User: The target is the SH3 domain of rat Caskin-1: SAALQVRATKDYCNNYDLTSLNVKAGDIITVLEQHPDGRWKGCIHDNRTGNDRVGYFPSSLGEAIVK
The starting binder is a nanobody: QVQLQESGGGLVQPGGSLRLSCAASGSVRGVVLSGWYRQTPGNQRELVATISSEGLINYADSLKGRFTISRENAENTVYLQMNSLKPEDTAIYYCKYLILISRTDARAYWGQGTQVTVSS

Structure prediction before any mutation:
Amino acid sequence: SAALQVRATKDYCNNYDLTSLNVKAGDIITVLEQHPDGRWKGCIHDNRTGNDRVGYFPSSLGEAIVK
Amino acid sequence: QVQLQESGGGLVQPGGSLRLSCAASGSVRGVVLSGWYRQTPGNQRELVATISSEGLINYADSLKGRFTISRENAENTVYLQMNSLKPEDTAIYYCKYLILISRTDARAYWGQGTQVTVSS
């Protein structure tokens, strides 16, 4: 299968959906779920807490990373 | 508290195979991602493979076709089947479980690592 990490191409914040994943352009998101409606679930390491943030983001936000 | 136990490492000749296992002890709920990373001296840990709770699999591109990750949900165990091993695969292999601590936050738990050595 293809690499399932994406780089965010722009900032994304959805304060109306508590399950959303807030990201900044350039963030590397590990993809956890790909749904047909384009609502993807991912995680990003949070250096401030040492934990990962988990949430949903639009699939159009990210570009696949090939390494 | 979650404890991870890796097994299956060792010494193997080039072209050989190994199967790594990582079992999580205790009652483990809320796993969102499990995976394998490896580390050589002087370098940072690098991704080998991950599998999400819903079965989405990700491999490092350099390992395509040689390594297979799988999971046995009933035993909270993740496996890495490594085939066609090369000397450059020599590393300490660490398992990682990413487990929810809230609806939106997860904590990484790491095993202590298992050495894989591929030498002729």
């Amino acid at each position: 299968s293809a690499a399932l990490q994406v780089r965010a191409t722009k900032d994304y914040c959805n304060n109306y959906d508590l399950t959303s994943l807030n990201v900044k352009a350039g963030d590397i998101i590990t993809v956890l779920e790909q749904h047909p409606d384009g609502r993807w679930k991912g995680c990003i390491h949070d250096n401030r807490t040492g934990n990962d943030r988990v949430g949903y983001f639009p699939s159009s936000l990210g570009e696949a990373i090939v390494k | 508290q979650v404890q991870l136990q890796e097994s299956g490492g060792g010494l193997v000749q080039p072209g050989g195979s190994l199967r790594l296992s990582c079992a999580a002890s205790g009652s483990v709920r809320g796993v969102v991602l499990s995976g394998w990373y490896r580390q050589t001296p002087g370098n940072q840990r690098e991704l080998v493979a991950t599998i999400s709770s819903e079965g989405l699999i990700n491999y490092a591109d350099s390992l395509k076709g040689r390594f297979t990750i799988s999971r046995e949900n009933a035993e909270n165990t993740v496996y890495l089947q490594m085939n066609s091993l090369k000397p450059e695969d020599t590393a300490i292999y660490y398992c990682k479980y990413l487990i929810l601590i809230s609806r939106t936050d997860a904590r990484a738990y790491w095993g202590q690592g298992t050495q894989v050595t591929v030498s002729s």
Where do they meet?

Reply: With each chain numbered sequentially, the binder's CDR1 and CDR2 sit around target L32 and E33, while CDR3 runs along target N51 to V54. All structures and outcomes here are computed predictions, not measurements. Each round builds on the best design so far, and only improvements are kept.

User: Binder L98 rests on target C43 and D52, and binder R107 hydrogen-bonds to target N51. I can only afford predicted improvements. Does L98V with R107N qualify?

Reply: It doesn't; predicted binding falls sharply. The model cannot place this variant reliably. Both side chains are shorter and may not reach their partners, but their effects can't be separated.

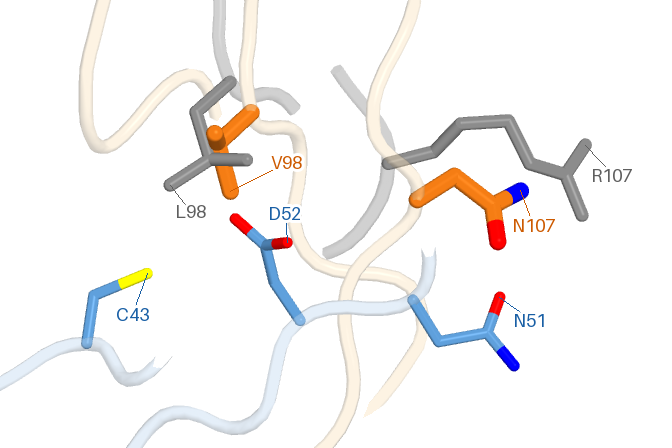
L98V and R107N near target C43, N51 and D52, with old side chains gray, new ones orange and target residues blue. In every panel, a dashed line is a polar contact in that particular model; some don't hold up in repeat predictions, and the text doesn't count them.

User: Is R107P alone, at that same link to target N51, bad news?

Reply: Yes, very bad news for predicted binding. Again no dependable pose emerges. Proline cannot supply arginine's hydrogen bond, and it may also distort CDR3.

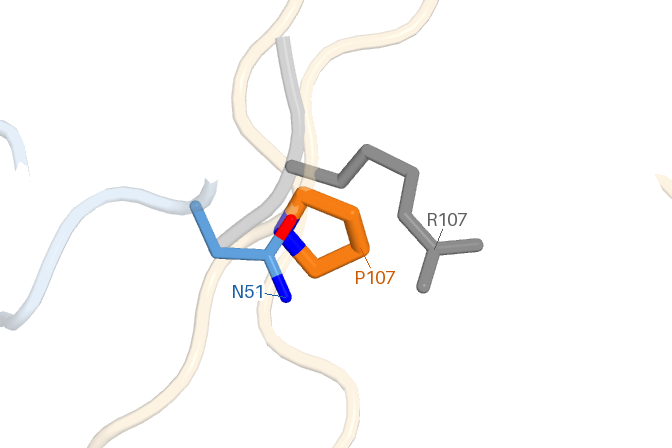
R107P beside target N51.

User: Binder V32 touches target L32. Does V32L gain or lose affinity?

Reply: It gains predicted affinity and is carried forward. The longer leucine keeps target L32 and also reaches V54, probably covering this hydrophobic patch better. That apparently outweighs losing the contacts of binder L56 with target L32 and binder N58 with target L4.

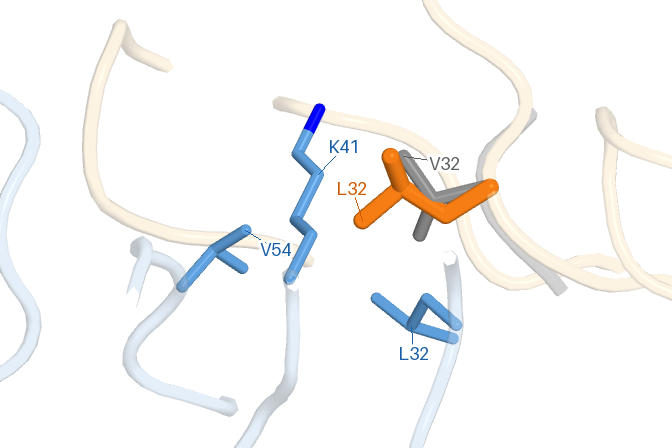
V32L with target L32, K41 and V54.

User: Binder A106 shares a backbone hydrogen bond with target D52, and binder R107 bonds to target N51. Is A106K with R107N worth paying for?

Reply: No; modelled binding drops steeply. No reliable complex forms. Disturbing two neighboring anchors may release CDR3, though either mutation could be responsible.

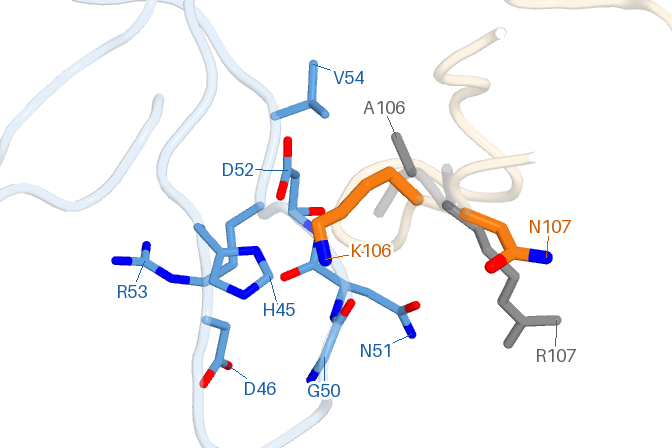
A106K and R107N laid onto the earlier pose, near target N51, D52 and R53.

User: Binder T50 only grazes target A3, and binder S53 grazes target E33. Is T50P with S53F bad news?

Reply: Yes, predicted binding is far weaker. Neither new residue holds a steady contact, and the pose shifts: binder I57 meets target L32 and E33, while binder L47 leaves target A2. Proline may deform the strand entering CDR2, or phenylalanine may crowd the loop.

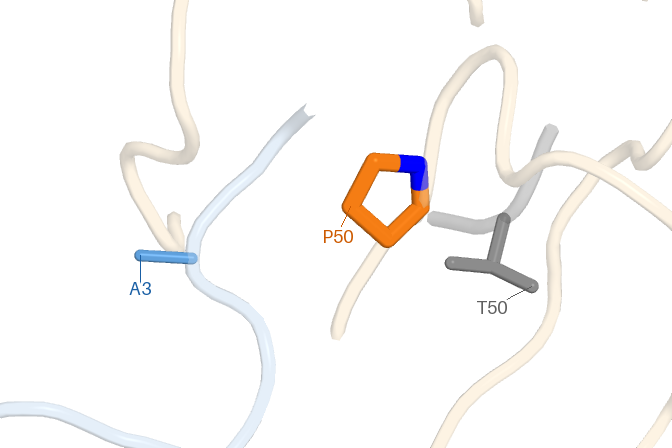
T50P near target A3.

User: Does A106K alone, at the backbone bond to target D52, gain or lose affinity?

Reply: It loses a great deal of predicted affinity. No trustworthy pose remains, even with binder R107 intact. Lysine might seem a good partner for aspartate, but the original contact is through the backbone, and the close approach probably leaves little room for a long side chain.

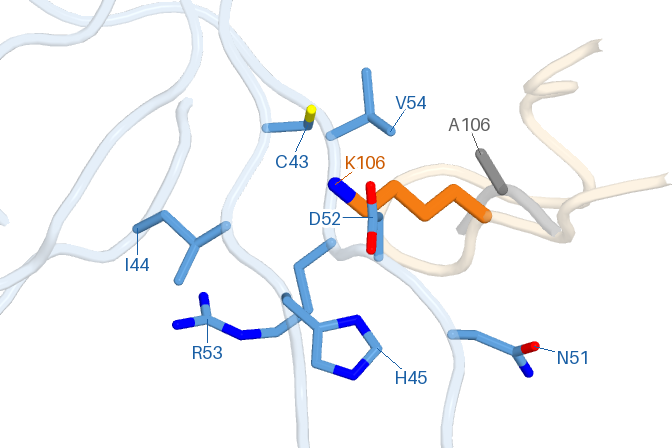
A106K laid onto the earlier pose, near target C43, H45 and D52.

User: Binder T104 and A106 make backbone hydrogen bonds to target V54 and D52, respectively. Does T104I with A106P make the budget?

Reply: It doesn't; expected binding goes far down. Both bonds vanish and the pose shifts, leaving binder I104 without a steady partner and P106 against target V54. Binder K96 gains a salt bridge to target D52, but binder L32, L47 and R107 lose contacts. Proline lacks a backbone NH, which could break the strand-like pairing, though T104I may contribute.

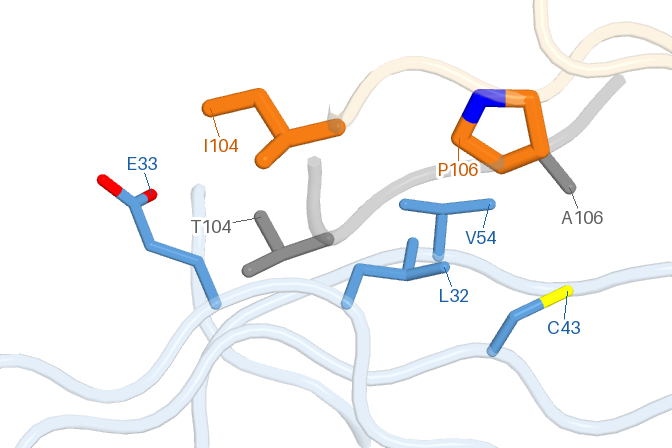
T104I and A106P near target L32, C43 and V54, with the old binder laid onto the new pose.

User: Binder S52 hydrogen-bonds to the backbone of target L32. Is S52R bad news?

Reply: Yes, the prediction is much worse. The binder docks differently, with the arginine just brushing target Q5, I28, T30 and H45. It is probably too large for serine's place against the backbone.

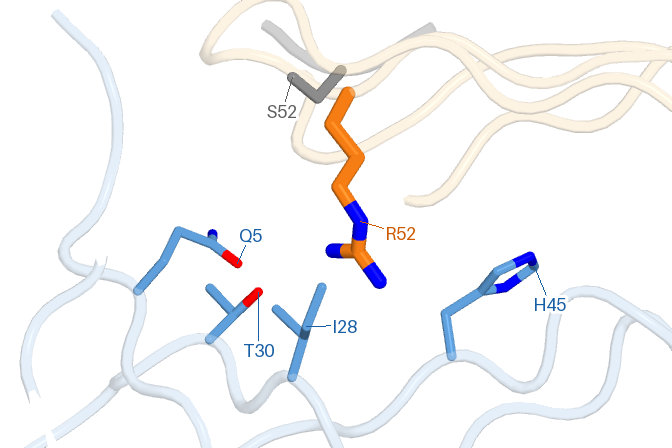
S52R near target Q5, I28, T30 and H45, with the old binder laid onto the new pose.

User: Binder L33 lies against target L32, and binder R107 bonds to target N51. Does L33W with R107K gain or lose affinity?

Reply: It loses heavily in computed affinity. Tryptophan still touches target L32, but lysine hardly reaches target N51. Positive charge alone may not replace arginine's hydrogen bonding, although the tryptophan's bulk could also be the cause.

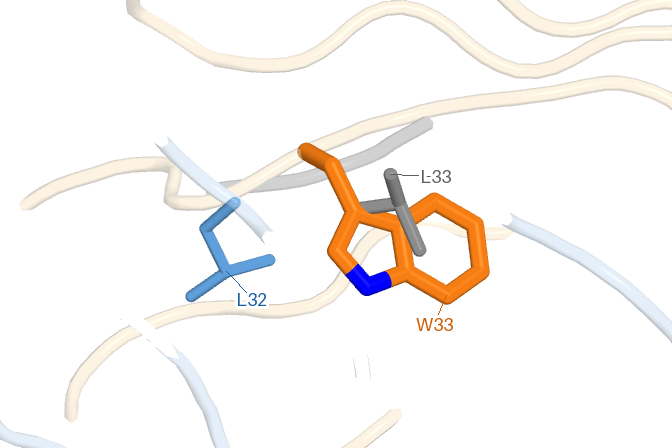
L33W beside target L32.

User: Binder N58 contacts target A3, and binder D105 skims target D52, R53 and V54. Does N58D with D105V earn its cost?

Reply: It does; predicted binding goes up, and both are kept. Binder D58 touches target L4 and forms a salt bridge with target K67, while binder V105 settles against target N51. The new charge pair could help, as could removing an acid near target D52; neither is tested alone.

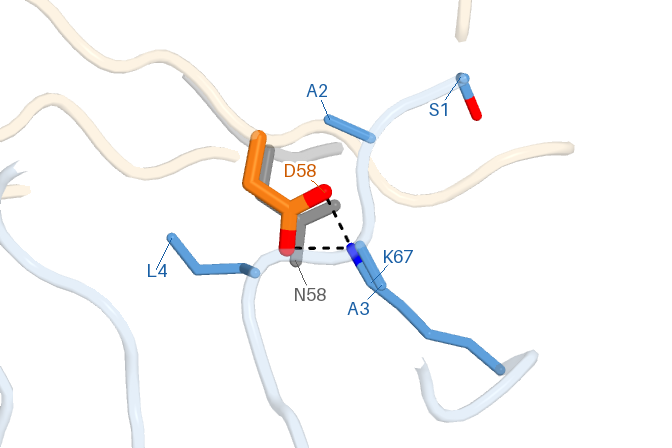
N58D with target A3, L4 and K67.

User: Binder S52 touches target L32 and bonds to its backbone. Is S52D bad news?

Reply: Yes, modelled binding weakens. The hydrogen bond goes, and aspartate only brushes target L32. Binder L56 also loses target V31, and binder D58 loses target L4. A carboxylate cannot donate a hydrogen bond as a hydroxyl does, and nearby target E33 may repel it.

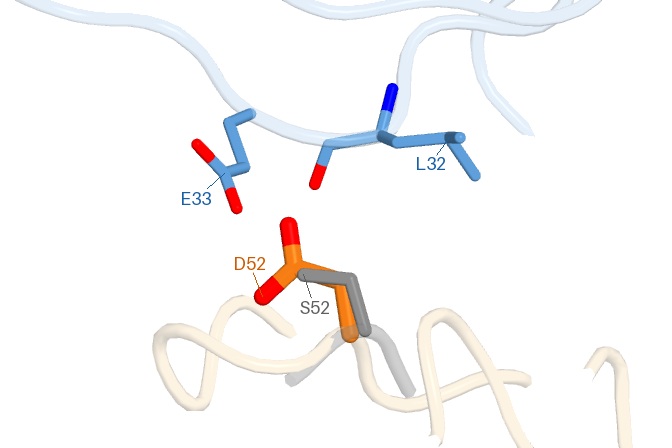
S52D with target L32 and E33.

User: Binder S34 has no steady target contact. Does S34M gain or lose affinity?

Reply: Neither; predicted affinity is about the same, so serine stays. Methionine finds no lasting partner either, which likely explains it.

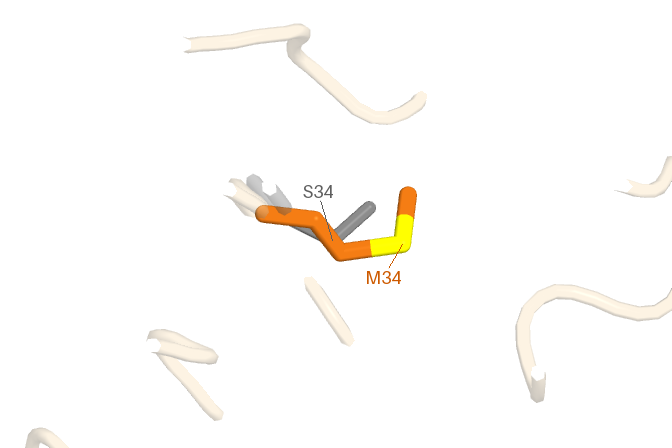
S34M, with no target residue close enough to draw.

User: Binder L32 covers target L32 and V54, and binder R107 bonds to target N51. Does L32F with R107K qualify for my budget?

Reply: It doesn't; predicted binding plunges. The model finds no convincing pose. Phenylalanine may overfill the patch, but R107K also appears in an earlier large loss, so the ring can't be singled out.

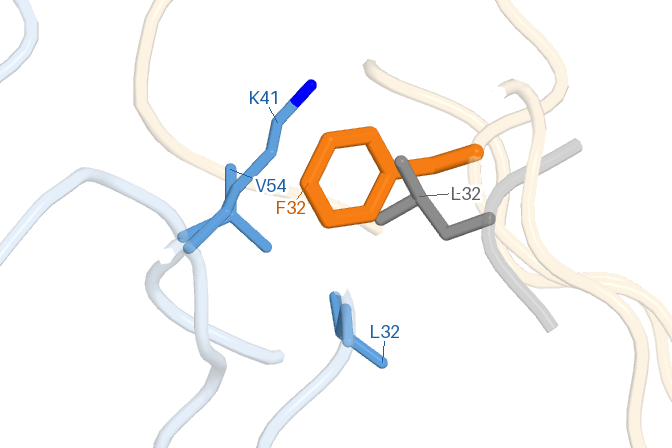
L32F with target L32, K41 and V54.

User: Binder E54 lies against target E33, another negative charge. Is E54K bad news?

Reply: It is neither good nor bad in the prediction, and is not kept. Lysine still touches target E33 and removes the like-charge pairing, but forms no salt bridge. Water may screen the charges here.

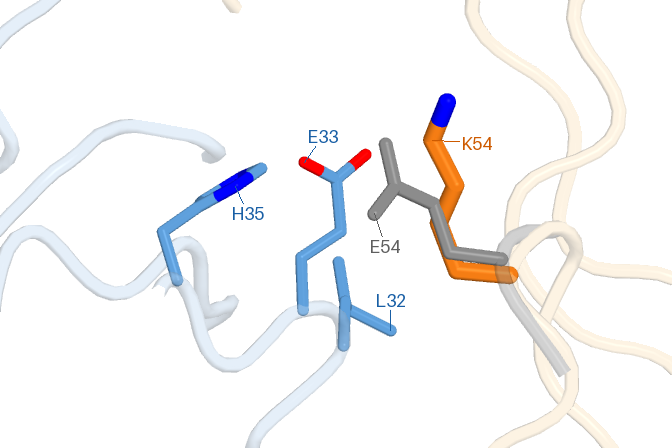
E54K with target L32, E33 and H35.

User: Binder L56 nestles against target L4, V31 and Q34. Does L56K gain or lose affinity?

Reply: It loses predicted affinity. Lysine only skims target L4 and Q34, and binder S52 loses its bond to the target L32 backbone. This largely hydrophobic spot probably suits leucine, whose fit may also steady CDR2.

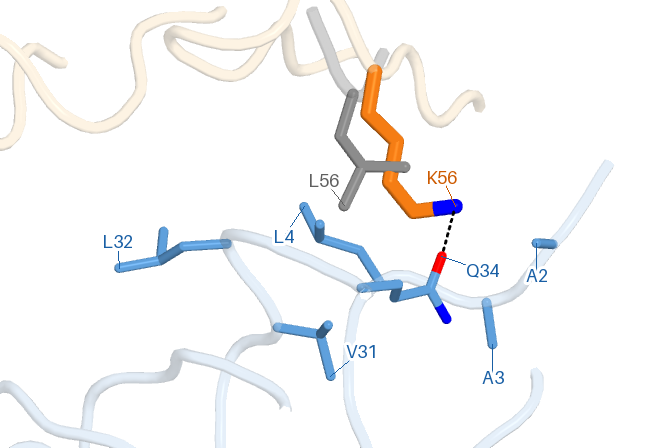
L56K with target L4, V31 and Q34.

User: Binder V31 has no steady partner, and binder E54 touches target E33. Is V31A with E54K worth funding?

Reply: No; expected binding is flat. Alanine stays out of steady contact, and lysine again rests on target E33. Binder D58 picks up target A2, with no evident benefit.

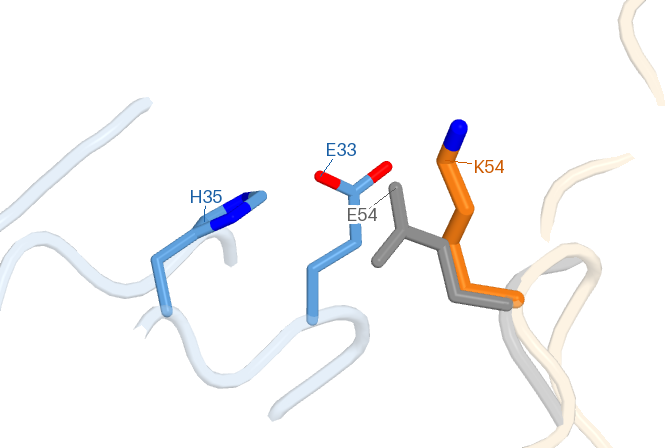
E54K with target E33 and H35.

User: Binder S52 touches target L32 and bonds to its backbone, and binder L100 contacts target V54. Is S52T with L100Y bad news?

Reply: No, it's good news for predicted binding, and both are kept. Threonine preserves serine's contacts, while tyrosine keeps target V54 and adds a hydrogen bond to target K41. That bond is a plausible reason, but threonine's extra methyl may also help.

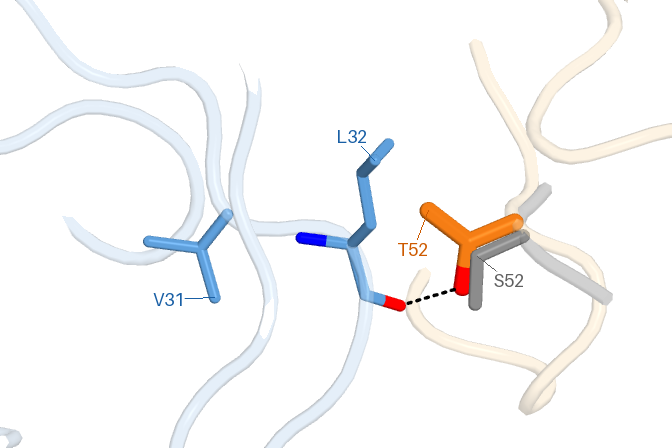
S52T with target V31 and L32.

User: Which design is best overall?

Reply: The one carrying V32L, S52T, N58D, L100Y and D105V: QVQLQESGGGLVQPGGSLRLSCAASGSVRGVLLSGWYRQTPGNQRELVATITSEGLIDYADSLKGRFTISRENAENTVYLQMNSLKPEDTAIYYCKYLIYISRTVARAYWGQGTQVTVSS
It is predicted to bind far better than the start, with a confidently modelled interface.

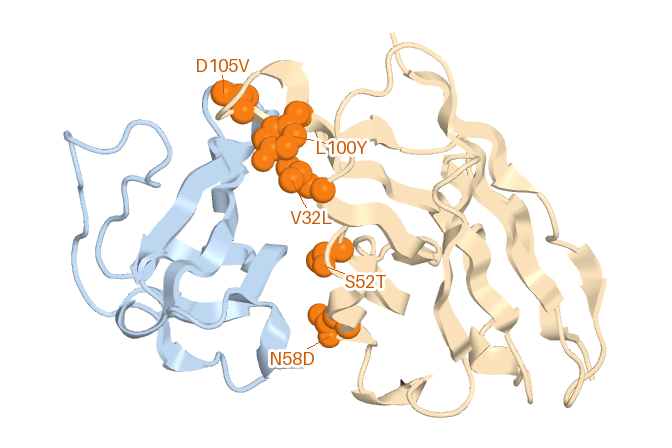
The final complex, target pale blue and binder pale orange, with side chains that differ from the start as orange spheres.

User: What does this target want from a binder?

Reply: The predictions favor hydrophobic cover for target L32 and V54, supplied by leucines at binder 32 and 33. In CDR2, they favor a small hydroxyl side chain at 52 for the target L32 backbone, and leucine at 56 against target L4, V31 and Q34.

In CDR3, they favor keeping binder T104 and A106 backbone-paired with target V54 and D52, L98 against target D52, and R107 bonded to target N51. Binder Y100, which bridges target V54 and K41, V105 and D58 each arrive in an improved pair, so their separate value is uncertain; the D58 salt bridge is not among the final contacts.

The predictions disfavor arginine or aspartate at binder 52, lysine at 56 or 106, and proline at 107. Every variant that replaces R107 or introduces proline fares far worse, as do those with aromatics at 32 or 33, though most carry a second mutation. The mutations tried at binder 31, 34 and 54 make little predicted difference.